# Substitutions in a minibinder against a Bacteroidota AIG2-like protein

The target was a gamma-glutamylcyclotransferase AIG2-like domain-containing protein from Bacteroidota.

Target sequence: MKDLQSMPALIIYGSLAPGESNHSVMDSIKGEWQKAIIKGKLEEGGWGSSLGYHGFILMPKDQAETINCYVLFSDDLTANWDYLDEFEGDGYTRIQTEYELENGEKGTGFIYALKQ

Starting binder sequence: SSERERLPRELFALMREMKNPEVKELLRTTVKMAIARGDIPALRRLLAKTRTYMARVRNAGSGSGGADAEFLEILRRELARLQQ

The predicted pose of the binder on its target:
Amino acid sequence: MKDLQSMPALIIYGSLAPGESNHSVMDSIKGEWQKAIIKGKLEEGGWGSSLGYHGFILMPKDQAETINCYVLFSDDLTANWDYLDEFEGDGYTRIQTEYELENGEKGTGFIYALKQ
Amino acid sequence: SSERERLPRELFALMREMKNPEVKELLRTTVKMAIARGDIPALRRLLAKTRTYMARVRNAGSGSGGADAEFLEILRRELARLQQ
Repeated sequence: MKDLQSMPALIIYGSLAPGESNHSVMDSIKGEWQKAIIKGKLEEGGWGSSLGYHGFILMPKDQAETINCYVLFSDDLTANWDYLDEFEGDGYTRIQTEYELENGEKGTGFIYALKQ
Repeated sequence: SSERERLPRELFALMREMKNPEVKELLRTTVKMAIARGDIPALRRLLAKTRTYMARVRNAGSGSGGADAEFLEILRRELARLQQ
């Protein structure tokens, strides 16, 4: 097994995750999917329906909630950032935050956060 | 790669070249809905119409307003169909 901490990492908490509606966007991006948690807040981003998108927002530690997510570890991510950025659109910005895997290992990965 | 991924990749590549943000955002929304529904024929139609639009915009130069309006109408109809 490759050392996952040496690979680019994308934190996925929404429709791109395994089993979610847009997961097929990830079909050609090979890598290792691991369950994880992050700290922050999910906020609805409204797009014309009463149920909008939920998006990640960084929060101070004393206000942050635990959010279940996945981390995709993949050497393919570097060649695919433009594709993923265009899928998410201008309402999101790609930032870094800390994740914790189920085995307790911590790392830093990219995440699409709501623009404020 | 399958059409399920290839068609969105081609559409997103065209989106990166778009200048009109309203057209770009409505197309993105429509494509995301088509992906979520697994509607391959909708993705094929969207790609064909997007290519036609881009050719019109390239030929019109700075006077692309008519092309924008017509394409927005096409996208609105497609999105409505996808939303049922």

All structures and binding effects here were computed rather than measured, and may be mistaken.

## Binder helices 1 and 2

The first mutant changed the binder's arginine 9 to glutamate, phenylalanine 12 to tyrosine and glutamate 25 to glutamine. On helix 1, Arg9 had hydrogen-bonded to the target's Ser28 and Asn80 and leaned on Tyr83, while Phe12 packed against Tyr83, Glu86 and Phe87. Glu25, on helix 2, lay near the target's like-charged Asp90. Modelling suggested far poorer binding, with no reliable pose. Reversing a charge near this acidic surface was a plausible cause, though no substitution was isolated. The starting design remained the template, the best design so far, on which each mutant was built.

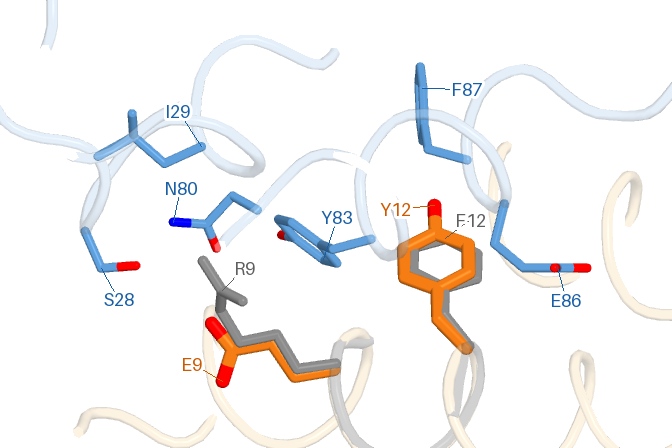
Arginine 9 to glutamate and phenylalanine 12 to tyrosine, overlaid on the template's pose near Ser28, Asn80, Tyr83, Glu86 and Phe87, with old side chains gray, new ones orange and target residues blue. Only one of the repeated predictions is pictured each time, with dashes for its possible hydrogen bonds; the text follows the consensus of the predictions, so the two can differ.

Next came methionine 15 to alanine, lysine 32 to phenylalanine and alanine 36 to tyrosine. Met15 had rested on the target's Glu86, Lys32 had packed on Phe87 and hydrogen-bonded to the backbone of Phe87 and Glu88, and Ala36's backbone had bonded to Asn22. The predicted call was sharply reduced binding, and the template stood. No dependable complex emerged. Phenylalanine cannot donate lysine's hydrogen bonds, and tyrosine may have crowded the target, but these effects could not be separated.

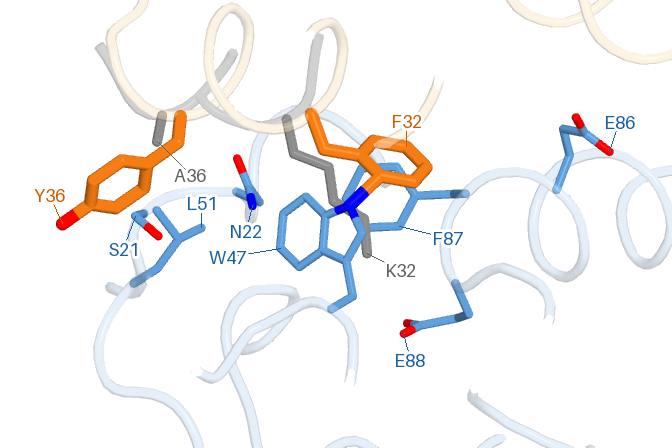
Lysine 32 to phenylalanine and alanine 36 to tyrosine, with the target's Ser21, Asn22, Trp47, Phe87 and Glu88.

## The edges of the interface

Isoleucine 35 to methionine altered a helix 2 residue that packed against the target's Asn22 and Val25. When it was introduced, the modelled complex was weaker, so isoleucine stayed. Met35 kept only the Val25 contact, and the binder's Glu5 lost its hydrogen bond to the backbone of the target's Ser28. The compact, branched isoleucine probably fitted this patch better than a flexible chain.

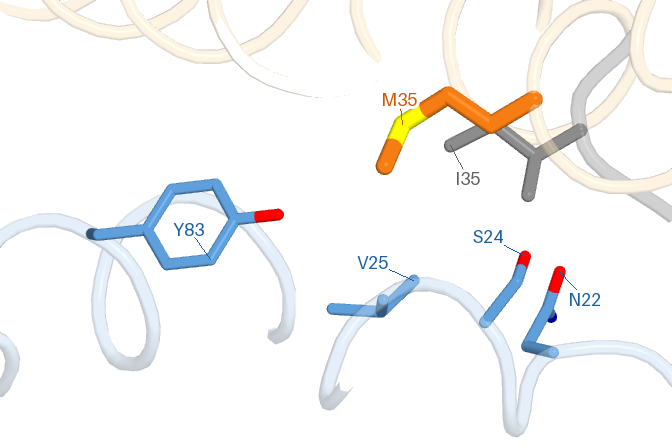
Isoleucine 35 to methionine, near the target's Asn22, Ser24, Val25 and Tyr83.

Proline 8 to valine replaced a helix 1 residue with no steady target contact. The substitution reduced predicted affinity and was set aside. Val8 reached the target's Tyr83 and Ala36 settled against Ser21, while Glu25 moved clear of Asp90 and Glu5 again lost its bond to the Ser28 backbone. These mostly favorable-looking changes did not explain the result.

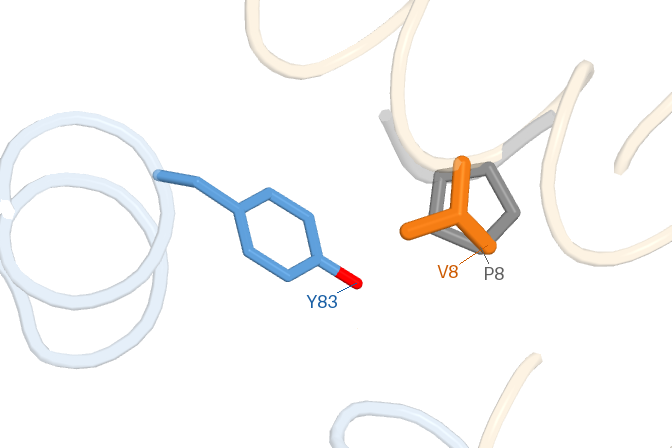
Proline 8 to valine, beside the target's Tyr83.

Threonine 29 to leucine changed a helix 2 residue that only grazed the target's Trp47. Grafting it onto the template left the predicted grip about the same, and it was not kept. Leu29 merely brushed Trp47 and Ser50, probably burying too little surface to matter.

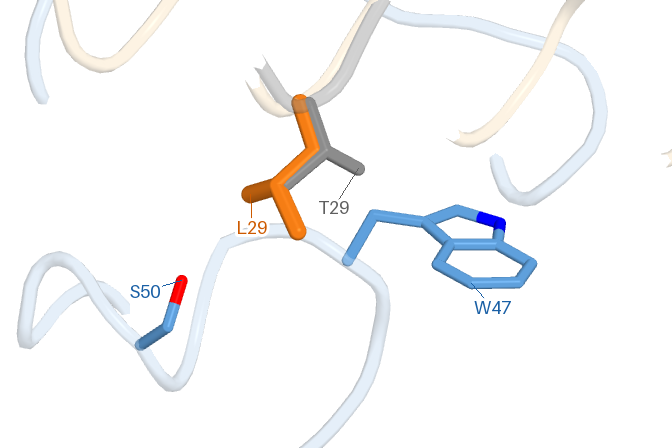
Threonine 29 to leucine, with the target's Trp47 and Ser50.

Glutamate 5 to threonine shortened a helix 1 residue that packed on the target's Ser28 and hydrogen-bonded to its side chain and backbone. This change was expected to raise affinity, and the mutant became the template. Thr5 kept the packing without the hydrogen bonds, and the backbone of the binder's Lys32 gained a bond to Asn22. Removing a negative charge near the target's Asp27 may have outweighed the lost bonds.

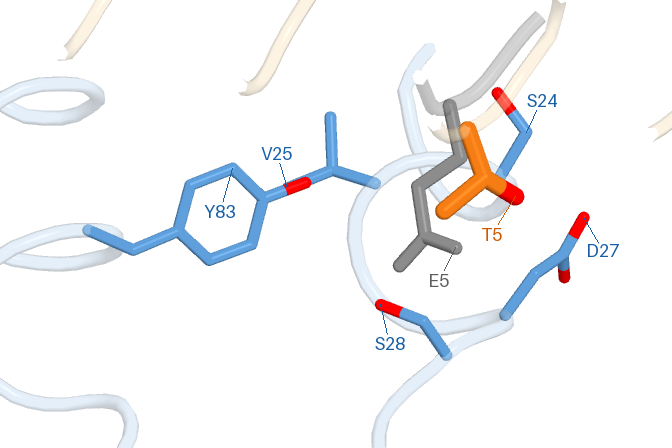
Glutamate 5 to threonine, near the target's Ser24, Asp27, Ser28 and Tyr83.

## Around the target's Tyr83 and Glu86

The next mutant combined arginine 16 to lysine, glutamate 25 to tyrosine and alanine 36 to lysine. Arg16 had packed on the target's Glu86, Glu25 had skirted Asp90, and Ala36 had sat against Ser21. The calculation suggested much poorer binding, so the template was retained. Lys16 formed a salt bridge with Asp82, but Tyr25 found no lasting partner, Lys36 only skimmed Ser21 and Asn22, and Lys32's backbone bond to Asn22 disappeared. A long side chain at position 36 may have pushed helix 2 off that loop, although the other substitutions could have contributed.

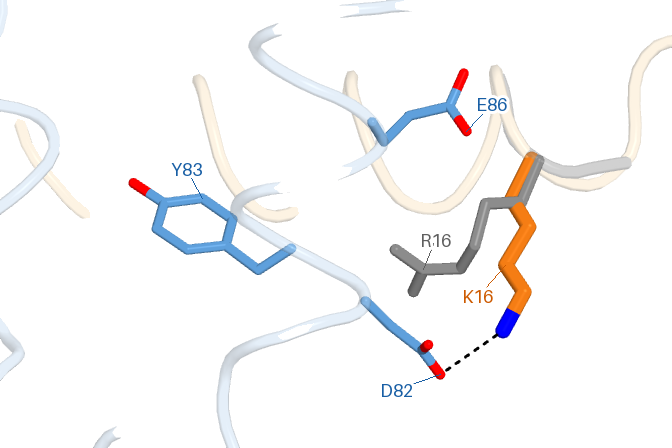
Arginine 16 to lysine, with the target's Asp82, Tyr83 and Glu86.

Methionine 15 to glutamine put a polar group where the binder packed on the target's Glu86. The prediction was reduced binding, and methionine stayed. Yet Gln15 kept the packing and hydrogen-bonded to Glu86's side chain and backbone, while the binder's Arg4 regained a salt bridge to Asp27 seen in the starting design. The contacts did not account for the loss; perhaps the new bonds failed to repay the cost of stripping water from an amide.

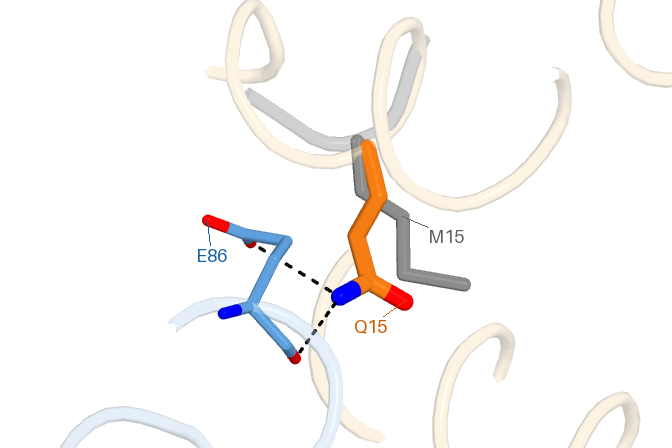
Methionine 15 to glutamine, beside the target's Glu86.

Arginine 9 to serine trimmed the residue that bonded to the target's Ser28 and Asn80 and lay against Tyr83. With it in place, the computed complex was far weaker, and the mutant was dropped. Ser9 still touched Tyr83 but made neither hydrogen bond. This lone substitution implied that arginine's reach, and possibly its charge, mattered greatly.

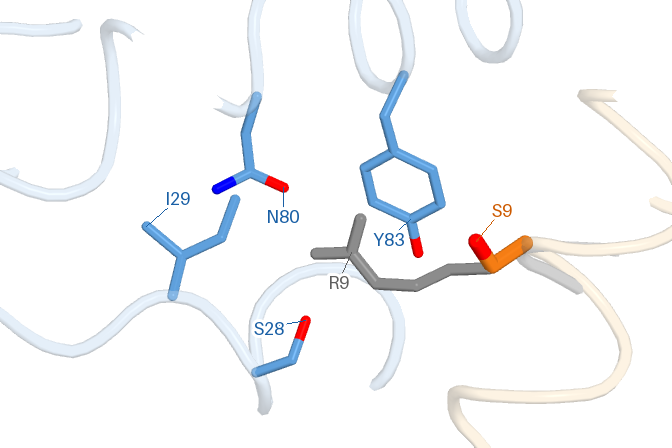
Arginine 9 to serine, with the target's Ser28, Ile29, Asn80 and Tyr83.

Phenylalanine 12 to tyrosine was then joined with lysine 24 to leucine and alanine 36 to methionine. Phe12 had nestled against the target's Tyr83, Glu86 and Phe87, Lys24 on helix 2 had formed a salt bridge with Glu86, and Ala36 had touched Ser21. The substitutions greatly reduced predicted affinity, leaving the template in place. No trustworthy pose was found. A buried hydroxyl, a lost charge pair or crowding at Ser21 could each have been responsible.

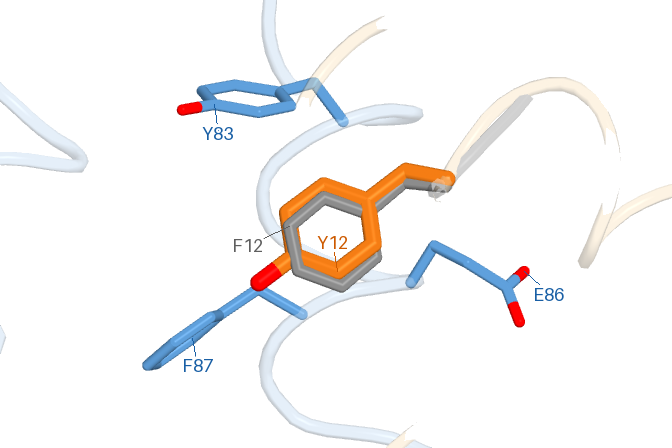
Phenylalanine 12 to tyrosine, overlaid on the template's pose beside the target's Tyr83, Glu86 and Phe87.

Lysine 24 to arginine varied the same salt bridge to the target's Glu86. Adding it to the template improved the modelled grip, and it was carried forward. Arg24 preserved the bridge, Arg4 paired with Asp27 again, and the backbone bond to Asn22 passed from Lys32 to Ala36. Arginine's flat guanidinium group can engage both oxygens of a carboxylate, which may have secured Glu86 better.

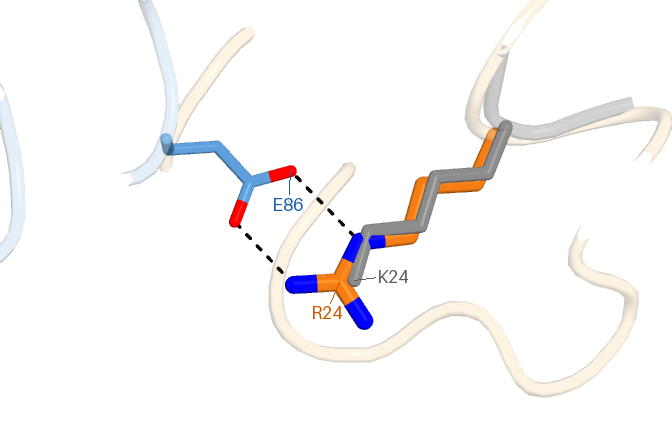
Lysine 24 to arginine, beside the target's Glu86.

## The outer surface and the Trp47 side

Asparagine 20 to serine, asparagine 59 to alanine and arginine 81 to alanine affected a binder loop, helix 3 and helix 4, respectively. None of these residues had steady target contacts. The mutant was expected to leave affinity essentially intact and was not adopted. The new side chains also stayed clear of the target, which probably explained the indifference.

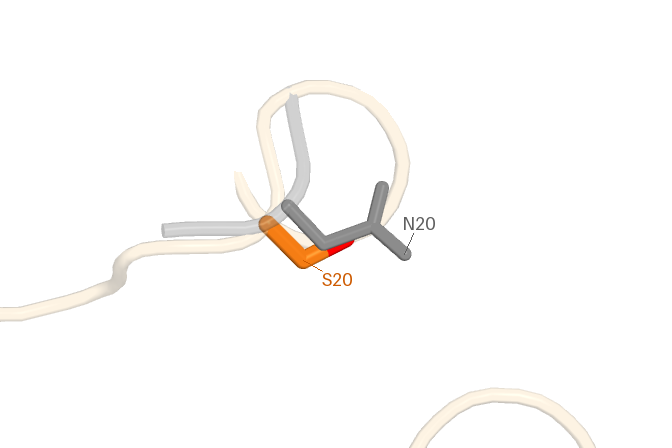
Asparagine 20 to serine, with no target residue near enough to draw.

Threonine 29 to glutamate revisited a residue that, in this template, packed on the target's Trp47. Modelling suggested roughly unchanged binding, so threonine remained. Glu29 made only glancing contact with Trp47. Since leucine had also made little difference, this position appeared to contribute little.

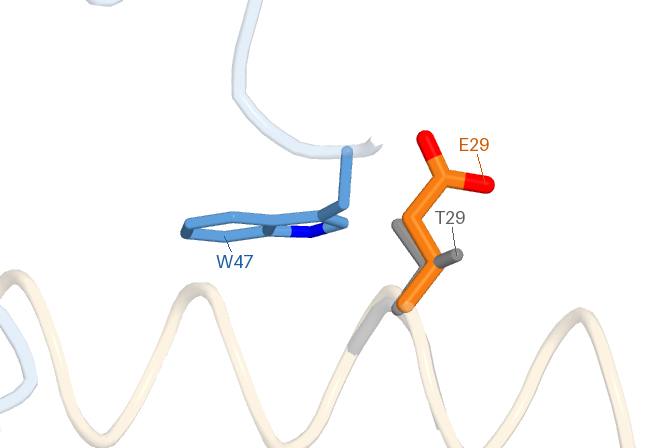
Threonine 29 to glutamate, beside the target's Trp47.

Another mutant brought together proline 8 to valine, arginine 16 to serine and lysine 32 to arginine. Pro8 still lacked a steady partner, Arg16 lay against the target's Asp82 and Glu86, and Lys32 packed on Trp47 and Phe87 while bonding to the Phe87 backbone. The predicted call was enhanced binding, and all three entered the template. Val8 packed on Tyr83, Ser16 scarcely reached Glu86, and Arg32 kept lysine's contacts while also bonding to the Glu88 backbone. Arginine's extra hydrogen-bond donors offered a plausible reason, but no substitution could be credited individually. Val8 alone had fared worse in the starting design, so it either depended on context or was offset by its companions.

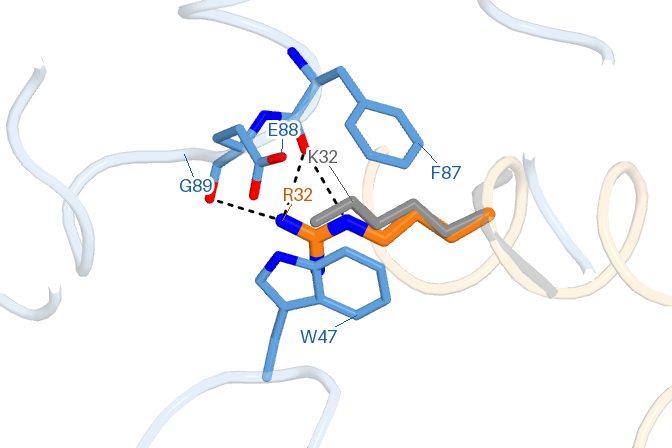
Lysine 32 to arginine, with the target's Trp47, Phe87, Glu88 and Gly89.

Arginine 32 to glutamate reversed the charge that sat against the target's Trp47 and Phe87 and bonded to the Phe87 and Glu88 backbone. Once it was introduced, the predicted complex was much weaker, and arginine stayed. The mutant had no well-defined pose. A carboxylate cannot donate hydrogen bonds to backbone carbonyls, and nearby acidic residues probably repelled it.

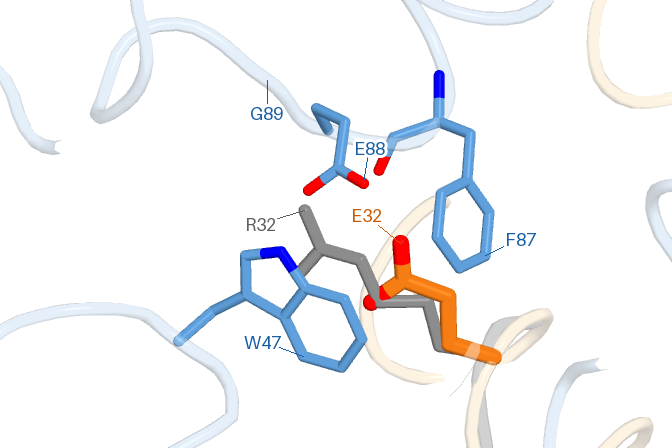
Arginine 32 to glutamate, overlaid on the template's pose near the target's Trp47, Phe87, Glu88 and Gly89.

## From the target's Asp27 to Glu86

Arginine 4 to histidine replaced a helix 1 residue that packed on the target's Ser24 and formed a salt bridge with Asp27. The substitution was about neutral for predicted affinity and was not retained. His4 lost the bridge but packed on Ser24 and hydrogen-bonded to it. Either that bond compensated or the peripheral bridge was worth little.

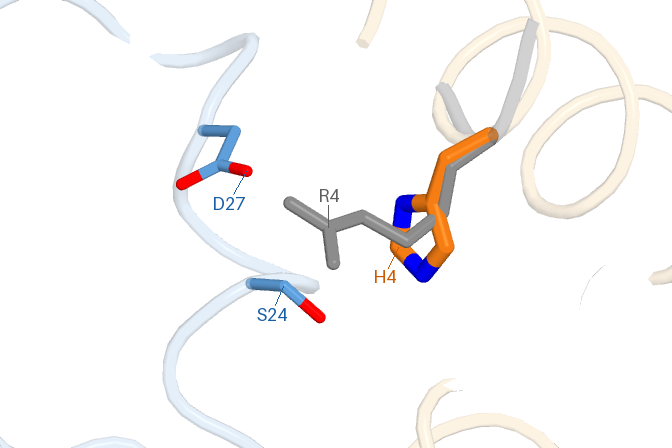
Arginine 4 to histidine, with the target's Ser24 and Asp27.

Arginine 24 to valine removed a positive charge paired with the target's Glu86. Grafting it onto the template greatly loosened the predicted grip, so Arg24 was kept. Val24 hardly reached Glu86, and Arg4's bridge to Asp27 also vanished. Together with the lysine and arginine results, this pointed to a need for a long, positive side chain here.

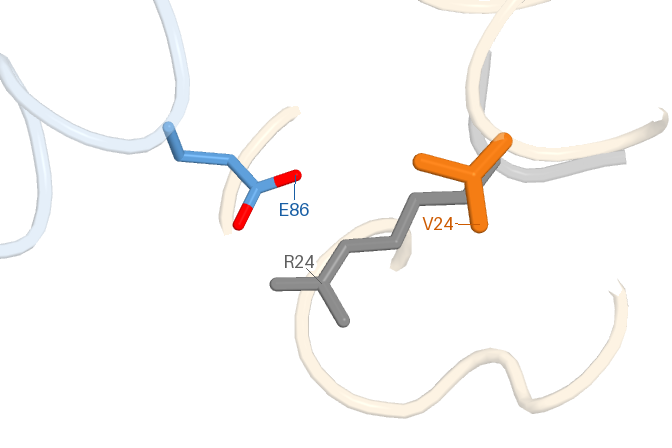
Arginine 24 to valine, beside the target's Glu86.

Arginine 9 to alanine came with phenylalanine 12 to glutamate and alanine 36 to aspartate. Arg9 had engaged the target's Ser28, Asn80 and Tyr83, Phe12 had packed on Tyr83, Glu86 and Phe87, and Ala36 had rested on Ser21. The mutant was expected to lower affinity severely, and the template held. No credible pose remained. Losing Arg9 might have sufficed, as the serine mutant suggested, and placing a carboxylate beside Glu86 probably added to the damage.

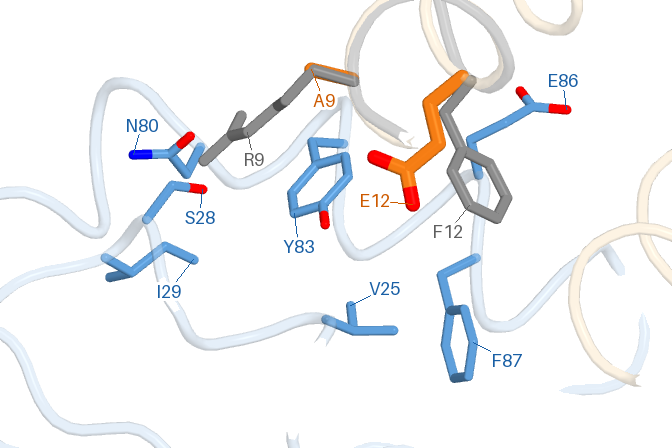
Arginine 9 to alanine and phenylalanine 12 to glutamate, overlaid on the template's pose near the target's Ser28, Asn80, Tyr83, Glu86 and Phe87.

## The interface as a whole

The best design carried glutamate 5 to threonine, proline 8 to valine, arginine 16 to serine, lysine 24 to arginine and lysine 32 to arginine. It was predicted to bind far better than the starting design, with a confidently modelled interface.

Final binder sequence: SSERTRLVRELFALMSEMKNPEVRELLRTTVRMAIARGDIPALRRLLAKTRTYMARVRNAGSGSGGADAEFLEILRRELARLQQ

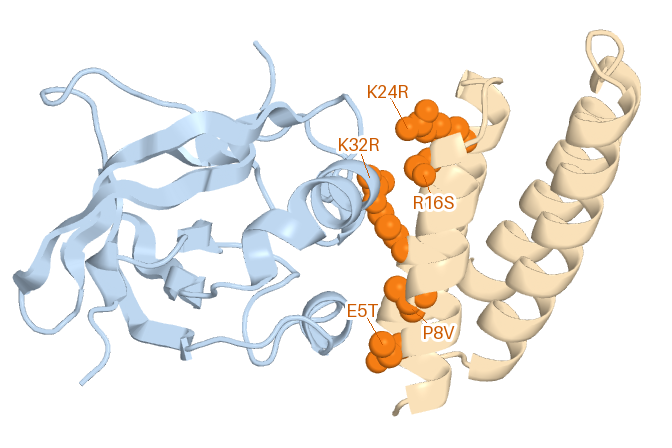
The final complex, with the target pale blue, the binder pale orange and the side chains that differ from the start as orange spheres.

The predictions favored long, positive hydrogen-bond donors on the binder: Arg9 for the target's Ser28 and Asn80, Arg24 for Glu86, and Arg32 for the backbone of Phe87 and Glu88. The binder's Arg28 also held Glu86 but was never varied. Among these, they favored nonpolar packing, with Met15 on Glu86 and Ile35 on Asn22 and Val25. Phe12, against Tyr83 and Phe87, and the small Ala36, against Ser21, also looked worth keeping, though they were only changed in combinations. Threonine was preferred to glutamate at position 5, while positions 4 and 29 and the sites tried away from the interface were tolerant.

The predictions argued against shortening the side chains at binder positions 9 and 24, placing an acid at 32, or swapping Met15 for a polar amide, even one that added hydrogen bonds. Less certainly, they disfavored acids at 9 and 12 and anything larger than alanine at 36.